# Reshaping an antibody against dihydrodiol dehydrogenase

The surface this antibody Fv covers on dihydrodiol dehydrogenase is a patch of strands and loops rich in arginine, with a pair of acidic side chains and a positively charged tail. Every structure and outcome here is a model prediction, so experiments could tell a different story.

Target sequence: MGEEEQEIRISNEFASIIVRKVRTRNGERLEIESPGLDLRIRLDALQMESIVWQKPEFFSELLANPLEARSGKR

Starting design: VH: EVQLVESGGGLVQPGGSLRLSCAASGFTFSSYPMNWVRQAPGKGLEWVSWIGLYGKRKYYADSVKGRFTISRDNAKNSLSLQMNSLRDEDTAVYYCARDNYIDDYYAFDVWGQGTTVTVSS VL: DIQMTQSPSSVSASVGDRVTITCRASQGILIHLAWYQQKPGKAPKFLIYAASSLDSGVPSRFSGSGSGTDFTLTISSLQPEDFATYYCLQLYDDPDTFGGGTKVEIK

Folding the sequences together gives this model.
């Protein structure tokens, strides 16, 4: 593997994402990037933990109206 | 070390076109969204346009929609603004600015020195 | 669009004075506000993000406060190099909008 890369790629026929650990002034974040959507988000440990509390059905509900709910540049 | 340098400004007649460039150095250009911001003589700052990391998402101020096109070439560390159908009110200093996400908050944290566009008969 | 209203539009002050600049948003923006300094003929310089967090290298005499709709930038002891125009920027909702600026003049 190349030097010190902390990049993980996950793909299927519908989406491709890149995941990185990044360090900010206030701690570590997990950065999740979608090149196809040209979007990214950074989550802290507590936000990531909140995802662990969810059941898979939560994400099915989230995907029911995926792209129309995302407007704006950020 | 982190630097943005605009170029391509000049004098142009109303209805004319001009292409601005912004050269980035000292940072990973492809990791940051980018902005154009302008300032008319003696006036305040006005956001003009934004582009995402991959150039797939682009947004414009209402005053320039349909006339201006933002683009980027990540291989060349370069941001561009194509300005068509120029009007007198487009006369301004144009800045490129790096969009940064700092501790869960956005800011325009790095600015170029600006390039001047004058639209005049 | 979110309107950002800065006041005063200008202020004259002496070296050593405490200067306070205000910025009011037309609707709540939480703390999604940045402050910039611009000297004549120069590009804006980034000072503060998230209403109160200073960028690296910004002198500690600068401070920001506020949340929601009312924000302040304070210079605790004005220095000659602080002569400039100051702008707030909201980054809460599109489009990003600047305040009209506050010109600080040294007597």
């Amino acid at each position: 593997m190349g030097e010190e890369e902390q990049e993980i790629r996950i793909s299927n026929e519908f989406a491709s994402i890149i995941v990185r650990k990044v360090r900010t002034r206030n701690g570590e974040r997990l950065e999740i990037e979608s090149p196809g959507l040209d979007l990214r988000i950074r989550l802290d440990a507590l936000q990531m933990e909140s995802i662990v509390w969810q059941k898979p059905e939560f994400f099915s509900e989230l995907l029911a109206n995926p792209l129309e709910a995302r407007s704006g540049k950020r | 070390e982190v630097q943005l340098v605009e170029s391509g400004g000049g004098l142009v007649q109303p209805g004319g076109s001009l292409r601005l460039s912004c050269a980035a150095s000292g940072f990973t250009f492809s990791s940051y969204p980018m902005n154009w911001v302008r300032q008319a003589p003696g006036k305040g700052l006005e956001w003009v346009s934004w582009i995402g990391l991959y150039g797939k998402r682009k947004y414009y101020a209402d005053s320039v929609k349909g006339r201006f096109t933002i683009s980027r070439d990540n291989a060349k560390n370069s941001l561009s603004l194509q300005m068509n159908s120029l009007r007198d009110e487009d006369t301004a200093v144009y800045y490129c600015a790096r969009d940064n996400y700092i501790d869960d908050y956005y800011a325009f944290d790095v600015w170029g020195q600006g390039t001047t566009v004058t639209v005049s008969s | 669009d979110i309107q950002m209203t800065q006041s005063p539009s200008s202020v004259s002050a002496s070296v050593g004075d405490r200067v306070t600049i205000t910025c009011r948003a037309s609707q709540g923006i939480l703390i999604h506000l940045a402050w910039y300094q611009q000297k004549p003929g120069k590009a804006p310089k980034f000072l503060i993000y998230a209403a109160s967090s200073l960028d690296s290298g910004v002198p500690s005499r600068f401070s920001g406060s506020g949340s929601g709709t009312d924000f302040t930038l304070t210079i605790s002891s004005l220095q000659p190099e602080d002569f400039a125009t100051y702008y707030c920027l909201q980054l809460y909702d599109d489009p990003d909008t600047f305040g009209g600026g506050t010109k600080v003049e040294i007597k």

Binder residues carry H: for the heavy chain or L: for the light chain, and target residues have no prefix. Numbering runs sequentially along each chain.

Mutant 1 is H:Arg57Gly + L:Leu91Ile. In CDR-H2, the arginine rests against Asp38 and Leu39 and hydrogen-bonds to the Gly72 backbone, while the CDR-L3 leucine grazes Arg74. The swaps leave a far weaker predicted binder than the starting design. No reliable pose emerges, perhaps because glycine cannot bridge the target's strand and tail.

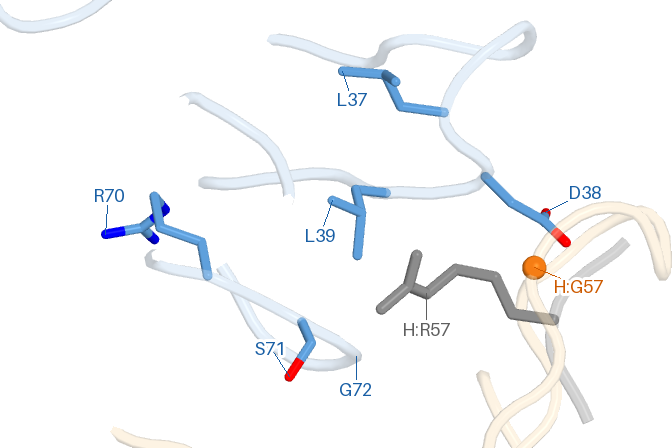
H:Arg57Gly beside Asp38, Leu39 and Gly72, with the old side chain gray, the new residue orange and target residues blue. Here and below, any dashes link polar atoms that lie close in one sampled model; the text counts only contacts that most of the models share.

Mutant 2 is H:Asp103Gln + L:Asp94Gln. The first aspartate, in CDR-H3, hydrogen-bonds to Thr24, Arg25 and Asn26; the second, in CDR-L3, to the Lys73 backbone. Here the swaps sharply lower predicted binding. The complex is unresolved, but glutamine's extra length and missing charge may suit these close contacts poorly.

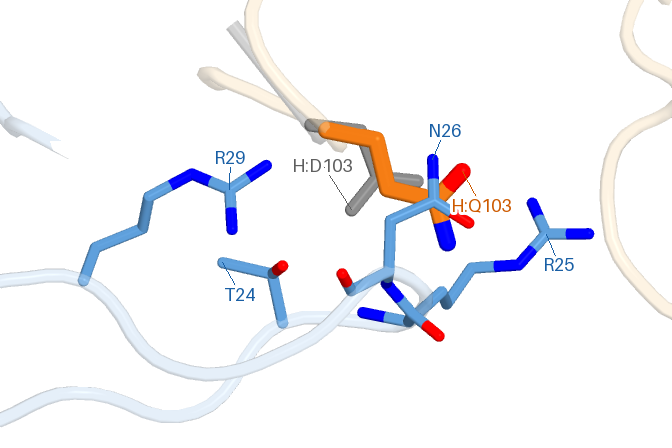
H:Asp103Gln overlaid on the earlier pose, near Thr24, Arg25 and Asn26.

Mutant 3 is H:Gly52Asp + H:Arg57Phe, both in CDR-H2. The glycine only brushes Asp38, while the arginine spans Asp38, Leu39 and Gly72. For this binder, the pair greatly hinders modelled binding. Its placement is uncertain, though adding an acid and removing a base beside Asp38 could cause repulsion.

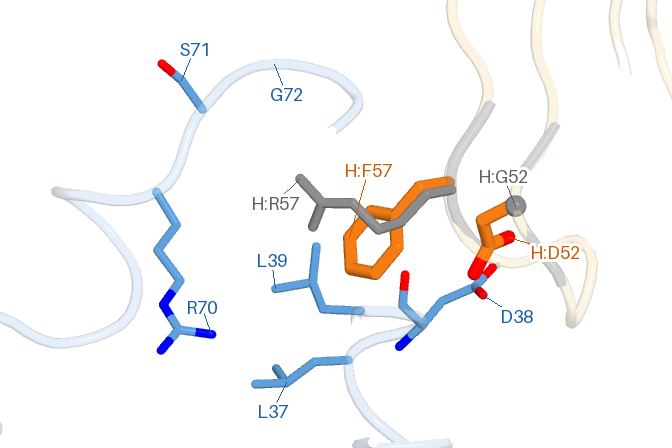
H:Gly52Asp + H:Arg57Phe overlaid on the earlier pose, near Asp38, Leu39 and Gly72.

Mutant 4 is H:Gly52Ser + H:Tyr106Glu, changing the same glycine and a CDR-H3 tyrosine that lies against Arg74. The computed binding verdict is strongly favorable, making this the best design so far. Serine hydrogen-bonds to Asp38, and glutamate forms salt bridges with Lys73 and Arg74, while H:Asp99 switches from Arg74 to Lys73. A small hydroxyl suits an acidic neighbor and a carboxylate suits the basic tail, so either swap could be responsible.

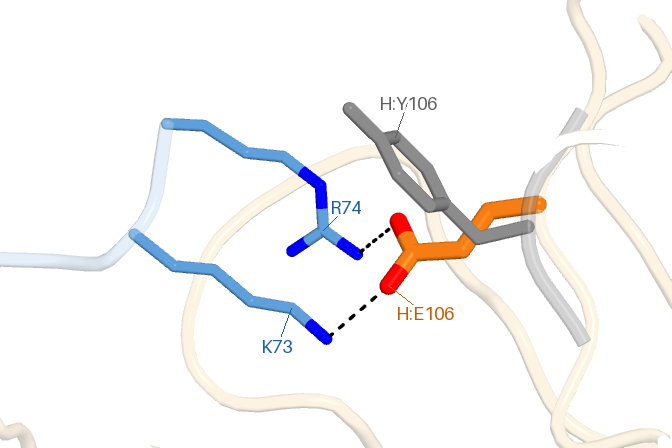
H:Tyr106Glu beside Lys73 and Arg74.

Mutant 5 is H:Glu106Tyr + L:Tyr92Leu. The glutamate pairs with Lys73 and Arg74, and the CDR-L3 tyrosine skims Arg74. In this variant, predicted recognition is poorer than in the best design so far. The restored H:Tyr106 leans on Arg74, and the leucine finds no lasting partner. Lost salt bridges are a plausible cause, although the light-chain swap may contribute.

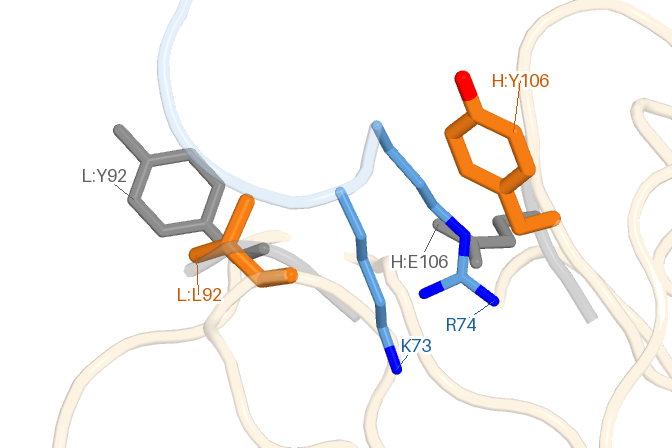
H:Glu106Tyr + L:Tyr92Leu beside Lys73 and Arg74.

Mutant 6 is H:Tyr54Pro + H:Asp99Ser. The CDR-H2 tyrosine covers Pro35 and hydrogen-bonds to Glu33 and, through its backbone, Asp38. The CDR-H3 aspartate pairs with Lys73. These swaps are predicted to leave the binder much weaker, with no dependable pose. Proline lacks a backbone NH and may distort the loop, while serine cannot form a salt bridge.

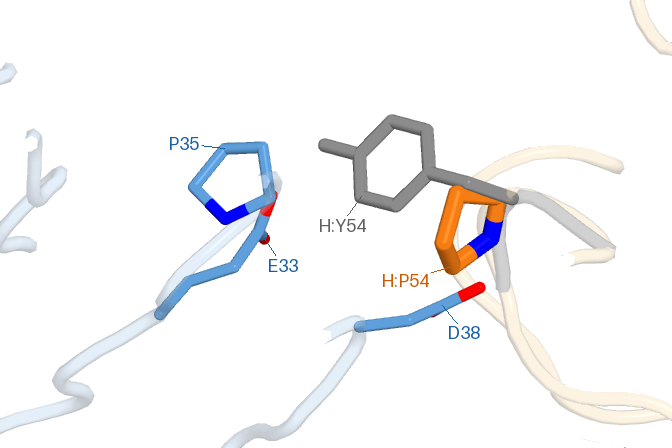
H:Tyr54Pro overlaid on the earlier pose, near Glu33, Pro35 and Asp38.

Mutant 7 is H:Asp104Ser + L:Asp93Leu. The CDR-H3 aspartate forms a salt bridge with Arg29, and the CDR-L3 one scarcely reaches Arg74. Here the swaps lower computed binding steeply. New contacts cannot be assigned, but removing two acids probably reduces attraction to this basic surface.

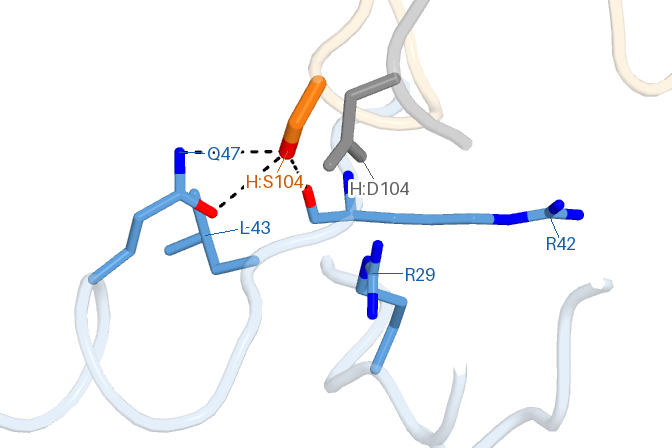
H:Asp104Ser near Arg29 and Arg42.

Mutant 8 is H:Trp50Asp + H:Lys56Asn, both in CDR-H2. The tryptophan presses against Lys73, while the lysine lies along Asp38 and hydrogen-bonds to the Pro35 backbone. For this binder, the combination is expected to hinder binding severely. No clear pose results; the shorter side chains may fail to reach those partners.

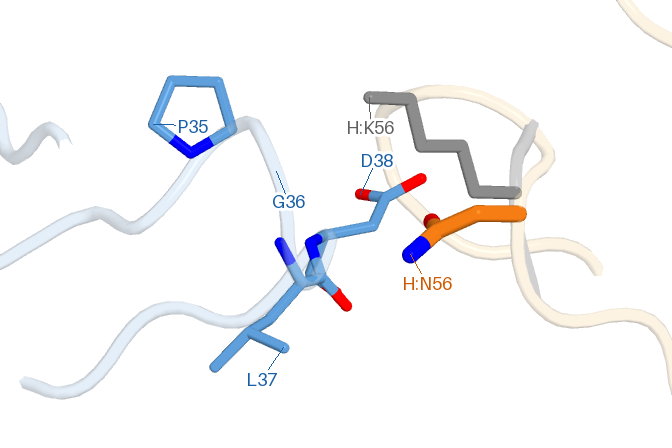
H:Lys56Asn overlaid on the earlier pose, near Pro35 and Asp38.

Mutant 9 is H:Gly55Glu + H:Asp103Ile. The CDR-H2 glycine offers its backbone to Asp38, and the aspartate holds the stretch from Thr24 to Asn26. The predicted verdict on binding is strongly unfavorable, and the geometry is uncertain. Glutamate may repel Asp38, and isoleucine's side chain cannot make hydrogen bonds.

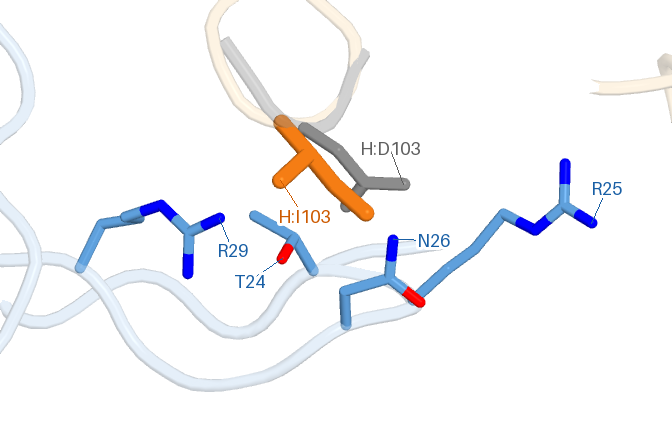
H:Asp103Ile overlaid on the earlier pose, near Thr24, Arg25 and Asn26.

Mutant 10 is H:Tyr54Phe + H:Glu106Asp. The tyrosine hydrogen-bonds to Glu33, and the glutamate reaches both Lys73 and Arg74. In this variant, modelled recognition falls below that of the best design so far. Phenylalanine keeps Pro35 and Asp38 but loses Glu33, while aspartate pairs only with Arg74. The missing hydroxyl, the shorter reach or both may explain the drop.

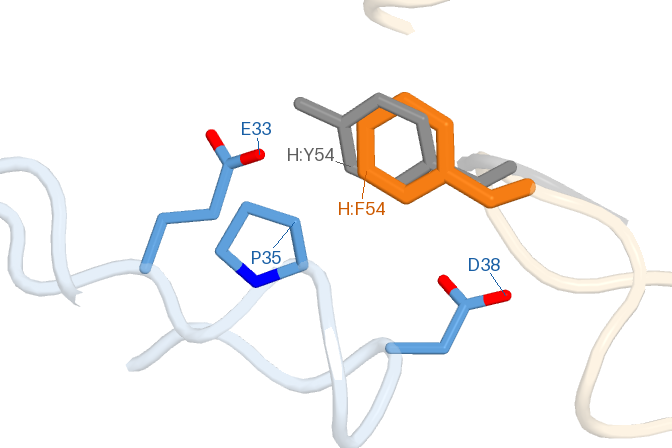
H:Tyr54Phe beside Glu33, Pro35 and Asp38.

Mutant 11 is H:Arg57Ser + H:Asp103Gly. The arginine, though close to the like-charged Arg70, hydrogen-bonds to the backbones of Asp38, Gly72 and Lys73. The aspartate engages Thr24, Arg25 and Asn26. The swaps leave a far weaker binder in the prediction, with no settled pose. Losing two sets of hydrogen bonds probably outweighs any relief of repulsion.

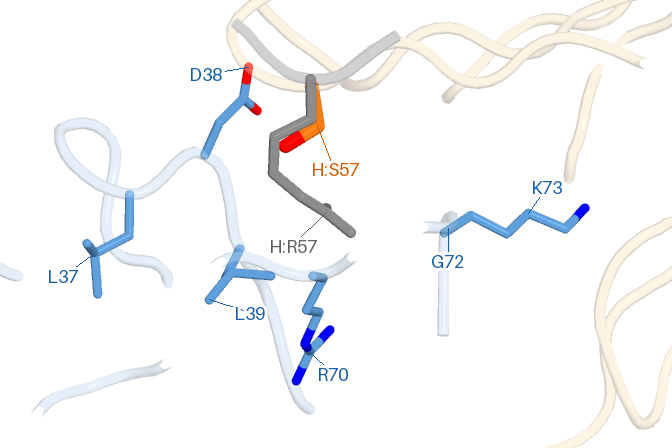
H:Arg57Ser overlaid on the earlier pose, near Asp38, Arg70, Gly72 and Lys73.

Mutant 12 is H:Tyr59His + H:Asp103Gln, replacing a CDR-H2 ring that rests on Gly72 and the aspartate that holds Thr24 through Asn26. Here the swaps greatly lower expected binding and yield no trustworthy pose. Every replacement of H:Asp103 has accompanied a large loss, suggesting that its short carboxylate matters, though each came with another swap.

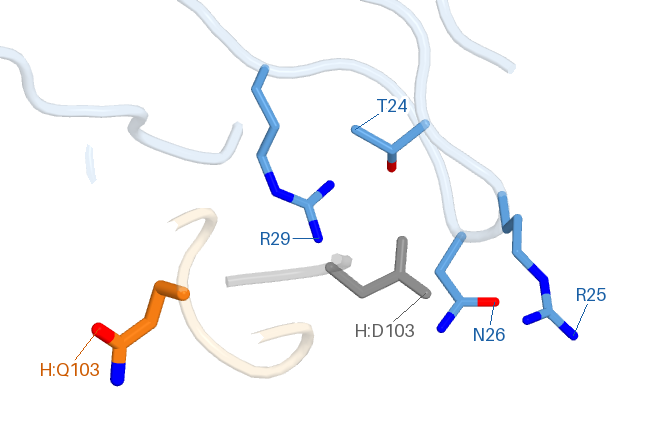
H:Asp103Gln overlaid on the earlier pose, near Thr24, Asn26 and Arg29.

Mutant 13 is H:Tyr101Glu + H:Glu106Trp, both in CDR-H3. The tyrosine hardly meets Arg42, while the glutamate pairs with Lys73 and Arg74. For this binder, the swaps help predicted binding, and this becomes the best design so far. H:Glu101 forms salt bridges with Arg40 and Arg42, tryptophan lies against Arg74, and H:Asp99 returns to Arg74. The new charge pairs, perhaps aided by the broad ring, seem to more than repay those given up.

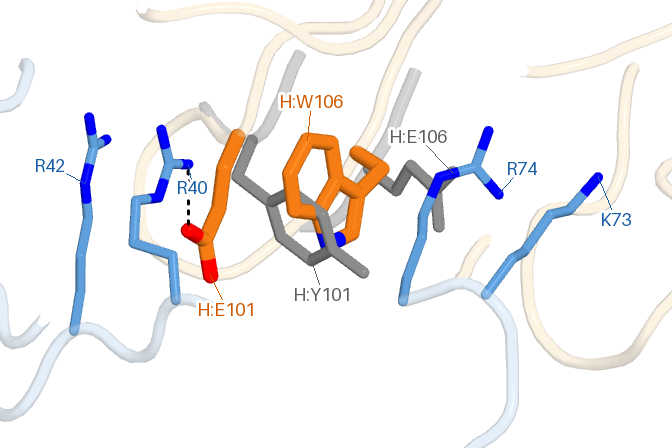
H:Tyr101Glu + H:Glu106Trp with Arg40, Arg42, Lys73 and Arg74.

Mutant 14 is H:Lys56Tyr + H:Glu101Asp. The lysine contacts Pro35 and Asp38, and the glutamate bridges Arg40 and Arg42. The modelled binding verdict is heavily unfavorable. Tyrosine retains Asp38 but drops the hydrogen bond to Pro35. Aspartate keeps a backbone hydrogen bond to Arg42 yet loses both salt bridges, probably because it is one carbon shorter.

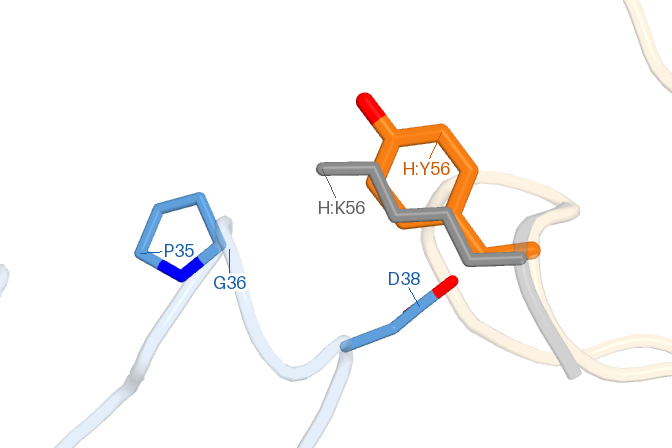
H:Lys56Tyr beside Pro35, Gly36 and Asp38.

Mutant 15 is H:Leu53Lys + H:Lys56Val. The CDR-H2 leucine nestles against Glu33 and Arg40, with its backbone bonded to Asp38, and the lysine contacts Pro35 and Asp38. In this variant, predicted recognition is poorer than in the best design so far. H:Lys53 gains a salt bridge with Glu33 but loses the leucine's contacts, and valine keeps only Asp38. One new charge pair apparently cannot cover those losses.

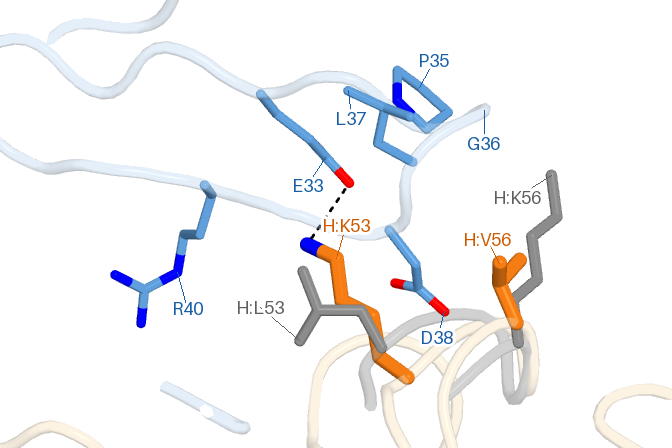
H:Leu53Lys + H:Lys56Val with Glu33, Pro35, Asp38 and Arg40.

The best design overall is mutant 13, which differs from the start by H:Gly52Ser + H:Tyr101Glu + H:Tyr106Trp. It is predicted to bind far better than the start, with moderate confidence in its interface.

Final design: VH: EVQLVESGGGLVQPGGSLRLSCAASGFTFSSYPMNWVRQAPGKGLEWVSWISLYGKRKYYADSVKGRFTISRDNAKNSLSLQMNSLRDEDTAVYYCARDNEIDDYWAFDVWGQGTTVTVSS VL: DIQMTQSPSSVSASVGDRVTITCRASQGILIHLAWYQQKPGKAPKFLIYAASSLDSGVPSRFSGSGSGTDFTLTISSLQPEDFATYYCLQLYDDPDTFGGGTKVEIK

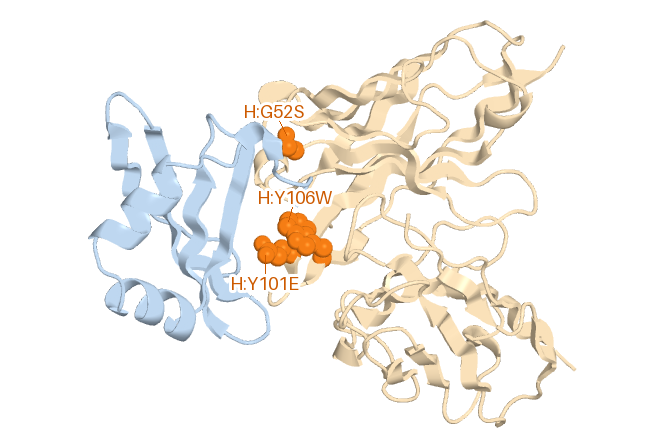
The final complex, with the target pale blue, the binder pale orange and the changed side chains as orange spheres.

Against this target, the predictions favor acids of suitable reach: H:Glu101 for Arg40 and Arg42, H:Asp104 for Arg29, H:Asp103 for Thr24 through Asn26, and H:Asp99, L:Asp94 and L:Asp96 for the tail. Tryptophans at H:50 and H:106 also line that tail, though the latter position accommodates glutamate too. Around Glu33 and Asp38, they favor a small hydroxyl at H:52, leucine at H:53, tyrosine at H:54, glycine at H:55 and long basic side chains at H:56 and H:57. Because the swaps came in pairs, these roles are inferred. The predictions argue against placing acids beside Asp38, putting proline in CDR-H2, shortening the bridging glutamates, or stripping away side chains that hydrogen-bond to the target's backbone.